Designing a minibinder against an NADPH-dependent FMN reductase-like protein

How does a small helical protein hold on to a surface made mostly of loops? This site mixes positively charged arginines, small polar groups, exposed backbone and scattered hydrophobic side chains. Polar groups give up water when they are covered, so a binder must offer them new partners while also fitting the nonpolar patches between them. The target is an NADPH-dependent FMN reductase-like domain-containing protein from Streptosporangiaceae, and the binder has 66 residues. All structures and outcomes described here are computed, and none comes from an experiment.

Target sequence: MGSGMKIIGIAGSLRRGAYVWRLLEASSWELPAAVDFEIWDGLDRIPPVSDGELPQPVDELCRAVSKADGMLITAPAHSTLPVQLSHALDWLSSPRAGAVLLGKPVGVVTACLRIHEAMWTQTQLRRSLGAAGAVVHGADLAVSSARSRFDATGQLADKEFRGRLRKVLDEVCSPSLARAGGSALFHDH

Starting binder: DEEERHERAEEALRRLAEMRARGDISALEADELHDIVLDNDGEETPELLAVYRRVGLPPLRRRRRR

This is the structural model for those sequences.
């Protein structure tokens, strides 16, 4: 067997140590053992979409996404998407980025104070990623930062949420085998 | 009380959205402060209080007429 599946992560925050950043780091503990997980750390350098040559940090992002077998995004939920995350999604949706998300499994996790507050952000992420051709998993997966804190080892203490996260990650890591019939079956009902 | 902390955190996020809408803070600063509120579950950190002072707002505990 050659190298295992590669998943890249992007936190929707520029603040190291933010909840969504720690959530993204903690997600590595829930991935299957054979998965190579890497956090892409360049969101602060992504400019708004523009004409002309691709900016170097955008080219770097597109290359990282293209090389990965799937992606995981964590984001805070509120009335707008974080500015730099919005820029990155706009670029990845642009034809000029080379359709790097087409058919790509993408897991989404949102963090909020109360779970019902996540719906706007979840909808925006599903729409943006779906328009780019991504296969979105976990669009309804949200965690309350107040009720799910990290333990001393950096793992989430909320075992029920960890189970839901693992299910989403399994779907991201095996999209053609795990999801070929599942979503279509529920859609027919 | 945990419910009171959640209520303060929700009010802080509304205040940040209003400040952003008024132009008192940039969109990037609002994003950072949002993260701080989530990290601290409504506790008013020095960072948040400094921004409140800069824009002329009191700590949230002082918003009640007493």
């Amino acid at each position: 067997m050659g190298s295992g599946m590669k998943i890249i992560g992007i936190a929707g925050s520029l603040r190291r140590g933010a909840y969504v950043w720690r959530l993204l780091e903690a997600s590595s503990w829930e991935l299957p053992a054979a998965v190579d997980f890497e956090i892409w750390d360049g969101l602060d350098r992504i400019p708004p979409v523009s004409d002309g040559e691709l900016p170097q940090p955008v080219d770097e992002l597109c290359r990282a996404v293209s090389k990965a077998d799937g992606m995981l995004i964590t984001a805070p939920a509120h009335s707008t998407l974080p500015v730099q995350l919005s820029h990155a999604l706009d670029w990845l949706s642009s034809p000029r980025a080379g359709a790097v998300l087409l058919g790509k499994p993408v897991g989404v996790v949102t963090a909020c104070l109360r779970i019902h507050e996540a719906m706007w952000t979840q909808t925006q992420l599903r729409r943006s990623l779906g328009a780019a051709g991504a296969v979105v998993h976990g669009a309804d997966l949200a965690v309350s930062s107040a009720r799910s804190r990290f333990d001393a080892t950096g793992q989430l203490a909320d075992k029920e949420f960890r189970g839901r996260l693992r299910k989403v990650l399994d779907e991201v890591c095996s999209p053609s085998l795990a999801r070929a019939g599942g979503s279509a079956l529920f859609h027919d009902h | 009380d945990e419910e009171e902390r959640h209520e303060r955190a929700e009010e802080a996020l509304r205040r940040l959205a209003e400040m952003r809408a008024r132009g008192d803070i940039s969109a990037l600063e609002a994003d950072e402060l949002h993260d701080i509120v989530l990290d601290n579950d409504g506790e008013e950190t020095p960072e948040l209080l400094a921004v409140y002072r800069r824009v002329g707002l009191p700590p949230l505990r002082r918003r009640r007429r007493r």

The starting binder uses two helices. On helix 1, E3 and E10 form salt bridges with target R114, H6 rests on target A146, A9 and L13 lie against target L113, and R20 hydrogen-bonds to target T80. On helix 2, L28 and D31 meet target V83, H34 lies against target H78, and D35 hydrogen-bonds to target S13. Farther along, binder L38 sits among target P76, C112, L113 and S145, and binder D39 pairs with target R15. Each step mutates the best design so far and is compared with it. Mutations always refer to the binder.

Step 1. N40A replaces an asparagine on helix 2 that has no lasting contact with the target. The mutation is predicted to strengthen binding and is carried forward. The alanine has no steady partner either, but contacts shift elsewhere: binder A27 meets target V83 and binder D41 hydrogen-bonds to the backbone of target A146, while binder A9 and I36 ease away from target L113 and R15. Alanine favors a helix more than asparagine does, so the benefit may be indirect, through the shape of helix 2.

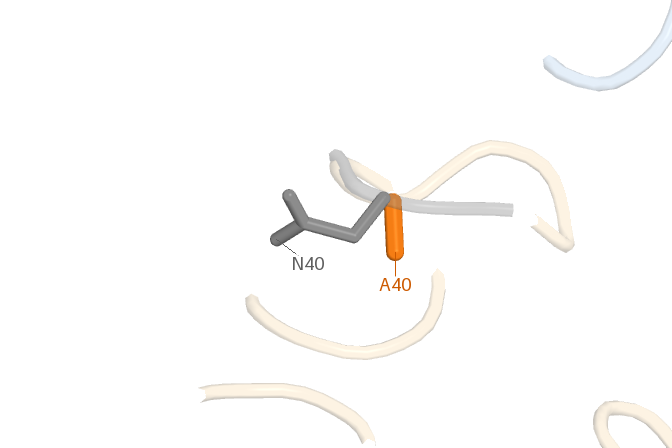
The N40A mutation, with the old side chain in gray and the new in orange; target residues, blue in these close-ups, are too distant to appear here. These views use one predicted model apiece and draw its polar contacts as dashes; only those that persist from model to model count as bonds in the text.

Step 2. A17L enlarges a helix 1 residue that only grazes target S79. Predicted affinity is essentially unchanged, and alanine stays. The leucine does settle against that serine, and binder L13 reaches target H78, but binder H34 loses its hydrogen bond to the backbone of target A77. Covering a small polar residue with a hydrophobic one probably offers little.

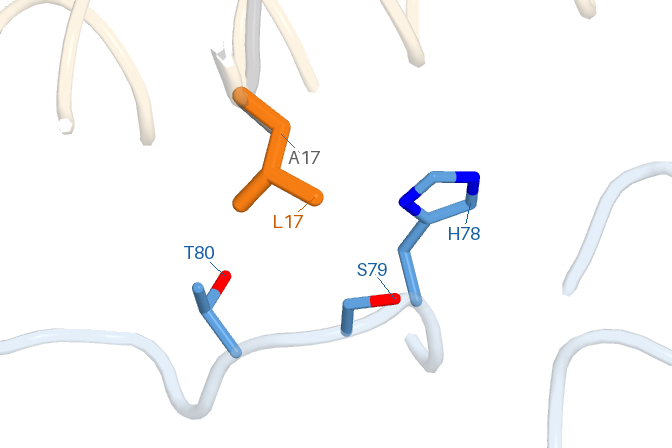
A17L beside target H78, S79 and T80.

Step 3. D35N turns an acid on helix 2 into an amide, at a residue that hydrogen-bonds to target S13 and rests on target A18. The result is a large predicted loss, so aspartate is retained. Asparagine makes only glancing contact with target S13, R15, V20 and P76, and the hydrogen bond is gone. Because the two side chains are nearly the same size, the likely cause is chemical: this loop seems to prefer a charged group with both oxygens available to accept hydrogen bonds.

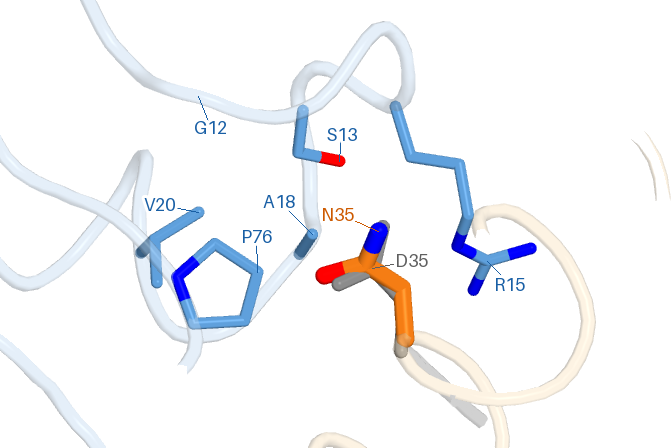
D35N among target G12, S13, R15, A18, V20 and P76.

Step 4. D35W puts a large aromatic ring in place of the same aspartate, next to target S13 and A18. This design scores far below the best design so far and is set aside. No reliable pose emerges, so new contacts cannot be assigned. Loss of the carboxylate would account for both this result and that of step 3, with bulk as a possible further burden.

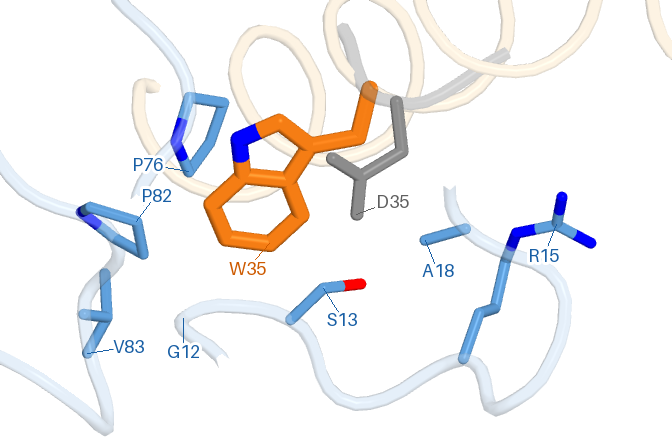
D35W with nearby target residues, including S13, R15, A18 and P76.

Step 5. A27P introduces proline early in helix 2, where alanine touches target V83. The modelled interface is about as good as before, and the mutation is not kept. Proline preserves that contact, although binder H6 and D41 lose interactions with target A146. Proline is often tolerated near the start of a helix, which may explain the small effect.

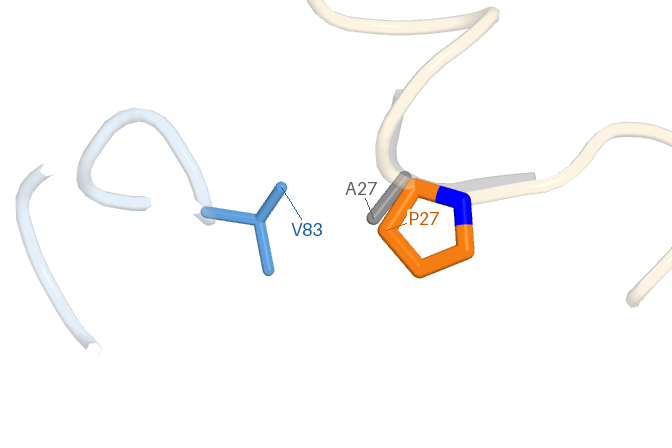
A27P next to target V83.

Step 6. E10H and D41W are made together. On helix 1, binder E10 lies along target R114 and pairs with its charge, but is also near the like charge of target E117. Binder D41, in a loop, contacts target A146 and forms a salt bridge with target R149. The pair scores level with the best design so far, and neither is adopted. Histidine stays against target R114 and hydrogen-bonds to E117, while tryptophan covers target S145, A146 and R149. Binder E7 picks up a salt bridge to target R114. The new interactions may simply offset the lost ones, but the two mutations cannot be judged separately.

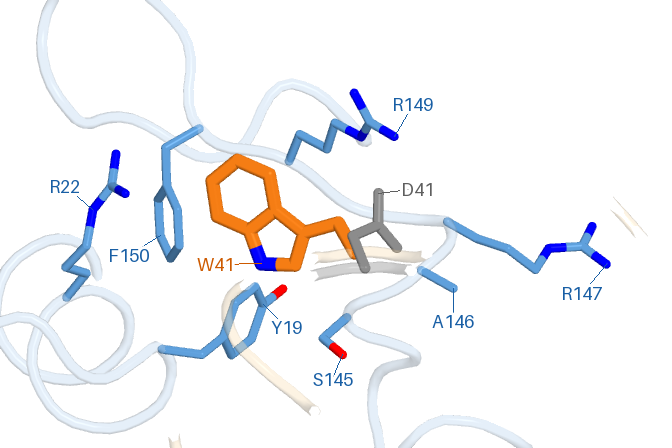
D41W with surrounding target residues, including S145, A146, R147 and R149.

Step 7. I36E places an acid on helix 2, where isoleucine just brushes target R15. There is no clear predicted gain or loss, so isoleucine remains. Glutamate forms a salt bridge with that arginine, while binder H6, H34 and D39 each give up an interaction. A salt bridge carries a cost in displaced water, and since binder D39 already pairs with this arginine, another acid may add little.

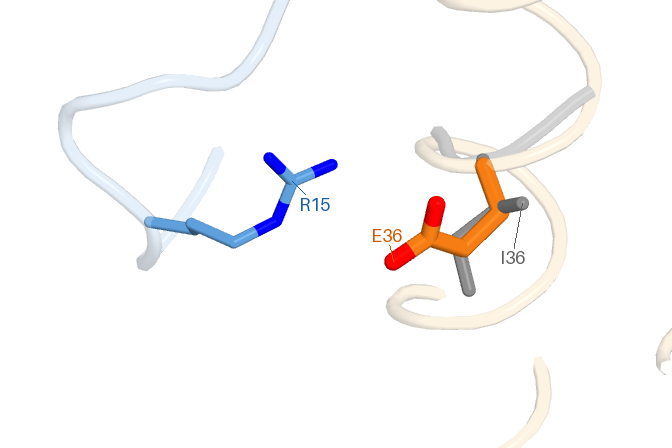
I36E and target R15.

Step 8. E3K reverses the charge of a helix 1 residue that forms a salt bridge with target R114. Predicted binding holds roughly steady, and the mutation is left behind. Lysine finds no lasting partner. The original bridge appears dispensable, perhaps because binder E10 still engages the same arginine.

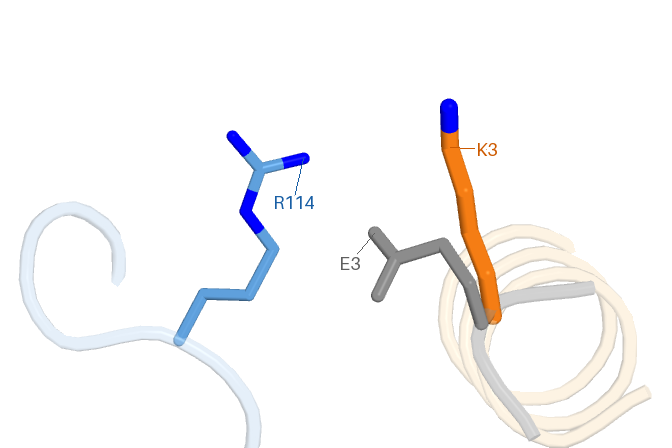
E3K near target R114.

Step 9. E10V removes the helix 1 acid that pairs with target R114 and lies near target E117. The design scores about the same, and glutamate stays. Valine nestles against target L113 and R114, and binder H6 shifts from target A146 to L113. Nonpolar contact and relief of repulsion plausibly balance the lost salt bridge. Glutamate, histidine and valine all manage to lie against this arginine.

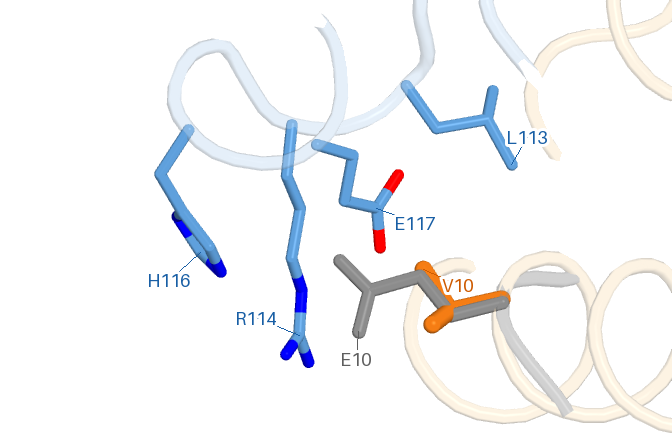
E10V with target L113, R114, H116 and E117.

Step 10. I36F puts an aromatic ring at the helix 2 position that skims target R15. Predicted affinity hardly moves, and the best design so far stands. The ring lies against the arginine, but binder E47 loses its salt bridge to the same residue, suggesting an even trade. Neither an acid nor a ring at position 36 turns closer contact into a predicted gain.

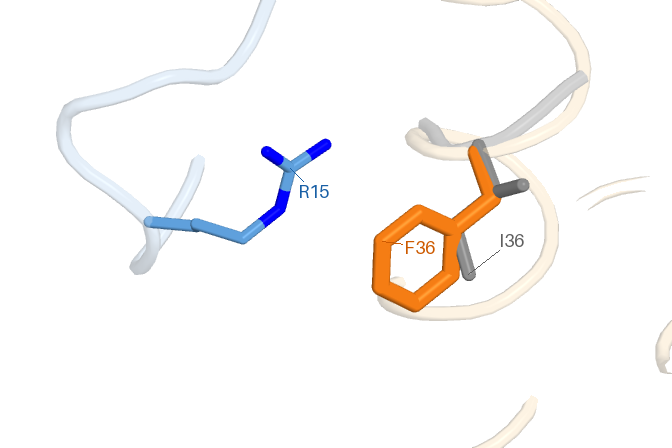
I36F alongside target R15.

Step 11. D41G strips the side chain from the loop residue that touches target A146, hydrogen-bonds to its backbone and pairs with target R149. The modelled interface improves, and D41G joins N40A. Glycine has only faint contact with target L113, S145, A146 and R149. Binder L38 also loses touch with target L113, and binder E47 with target R15, so the contacts do not explain the gain. Glycine may allow a loop conformation that is less accessible to aspartate or to the tryptophan of step 6.

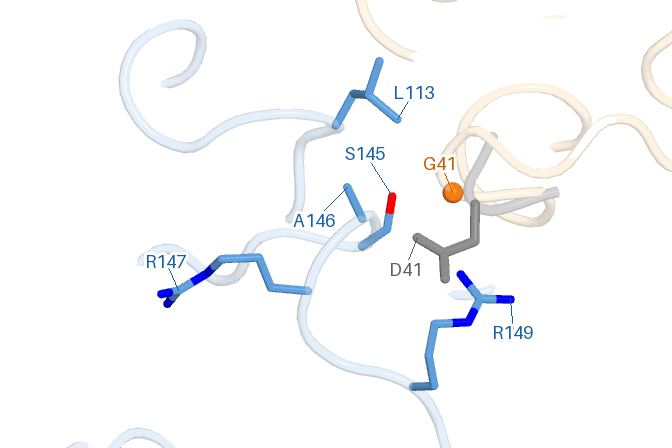
D41G near target L113, S145, A146, R147 and R149.

Step 12. E32A and L38F both alter helix 2. Binder E32 scarcely reaches target R15, whereas binder L38 is surrounded by target Y19, P76, A111, C112 and S145, and its backbone hydrogen-bonds to that serine. Predicted affinity decreases sharply, and both mutations are dropped. Alanine makes no steady contact. Phenylalanine keeps most of the leucine's neighbors and adds target L113, but loses target P76 and the hydrogen bond. The ring may fit this pocket poorly, though removal of the acid could also contribute.

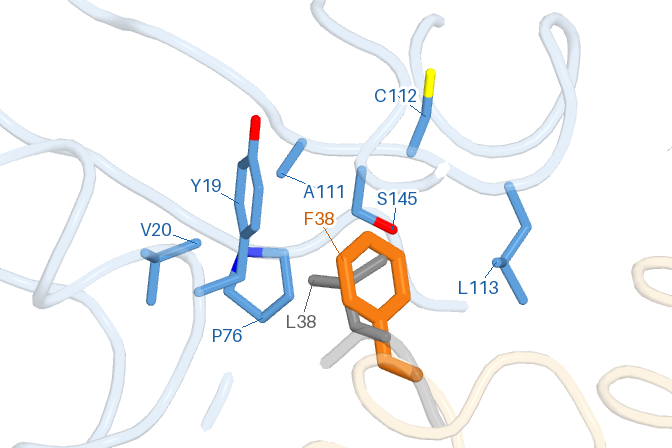
L38F among target Y19, V20, P76, A111, C112, L113 and S145.

Step 13. H6I changes a helix 1 residue resting on target A146, and R61S changes a loop residue with no steady target contact. Together they bring a predicted gain, and both are carried forward. Isoleucine contacts target R114 as well as A146, while the serine has no lasting partner. Binder E3 gains a salt bridge to target R147, and binder A9 and L38 return to target L113. Better seating of helix 1 is a plausible reason, but so is less positive charge on a binder facing an arginine-rich site. Neither mutation is tested alone.

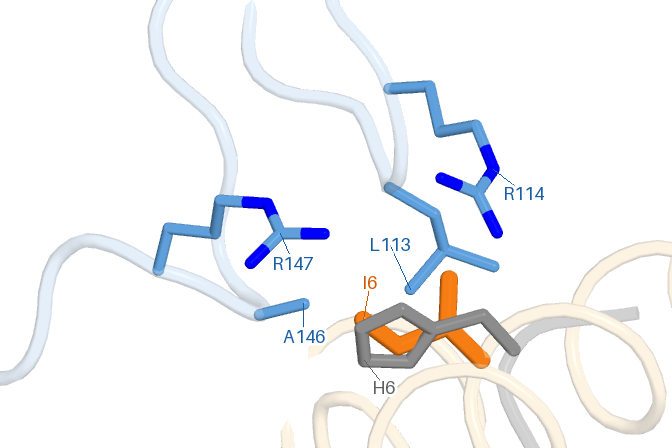
H6I with target L113, R114, A146 and R147.

Step 14. E32K reverses the charge of the helix 2 glutamate at the fringe of target R15. The mutation is predicted to weaken binding and is not kept. Lysine makes no stable contact, and binder A27 parts from target V83. Charges act at a distance, so the glutamate may help by complementing the arginine even without a salt bridge. This also cautions against blaming step 12 on phenylalanine alone.

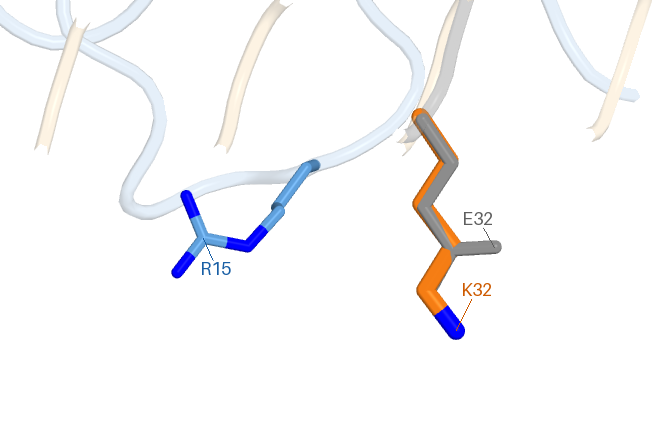
E32K in the vicinity of target R15.

Step 15. D35W is now made in the updated binder, where the aspartate hydrogen-bonds to target S13 and lies against target R15 and A18. The modelled interface deteriorates severely, and aspartate stays. Tryptophan lies instead against target P76, H78, L81 and P82. Binder E10 and L38 lose contact with target L113, and binder E3 loses its bridge to target R147. In line with steps 3 and 4, it seems that new packing cannot replace the carboxylate at this loop.

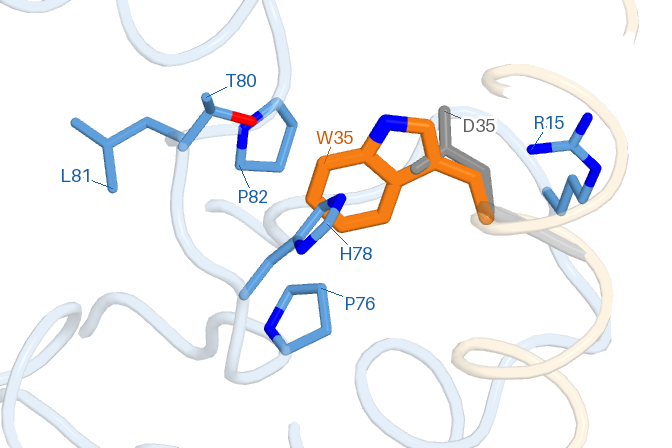
D35W, with the old binder laid onto the new pose, near target R15, P76, H78, T80, L81 and P82.

Step 16. R8Q neutralizes a helix 1 arginine that has no persistent contact with the target. Predicted affinity stays about where it was, and the mutation is not adopted. Glutamine has no target partner either, which suggests that this position matters little to the interface.

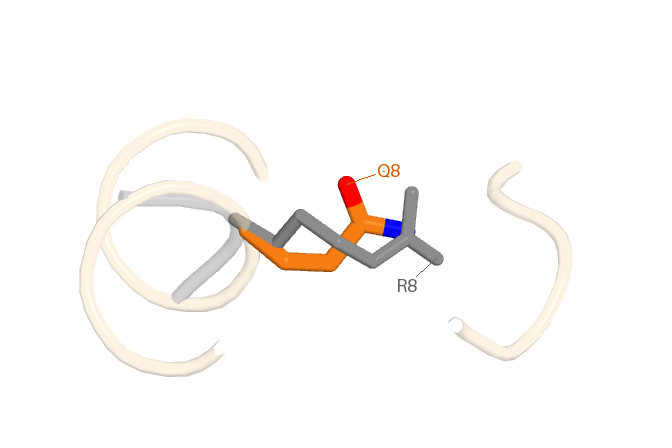
R8Q, with no target residue close enough to be drawn.

The best design overall comes from step 13 and carries H6I, N40A, D41G and R61S. It scores far above the starting binder, and its interface is predicted with confidence.

Final binder: DEEERIERAEEALRRLAEMRARGDISALEADELHDIVLDAGGEETPELLAVYRRVGLPPLSRRRRR

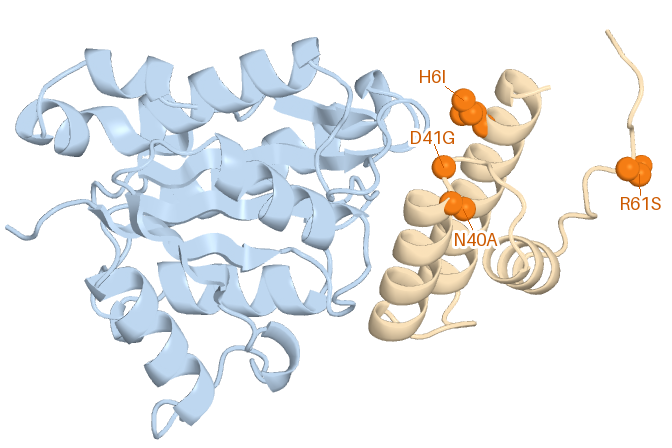
The whole final complex, with the target in pale blue, the binder in pale orange and the side chains that differ from the start as orange spheres.

What does this target want from a binder? The predictions most clearly favor aspartate at binder position 35, hydrogen-bonded to target S13 and tucked against R15 and A18. They also favor an acid over lysine at position 32 and, less certainly, leucine at 38 in the pocket formed by target P76, A111, C112, L113 and S145. Binder D39, which pairs with target R15 and bonds to the backbone of target Y19, belongs to the modelled interface too, as do binder A9, L13, R20, L28, D31 and H34, but none of these is varied.

Around this core, the predictions favor alanine at binder position 40, glycine at 41, and isoleucine at 6 in company with serine at 61. Positions 3, 8, 10, 17, 27 and 36 tolerate the substitutions tried, and extra contacts there bring no predicted gain. The predictions argue against an amide or a bulky ring at 35, a positive charge at 32, and phenylalanine at 38 combined with loss of the acid at 32.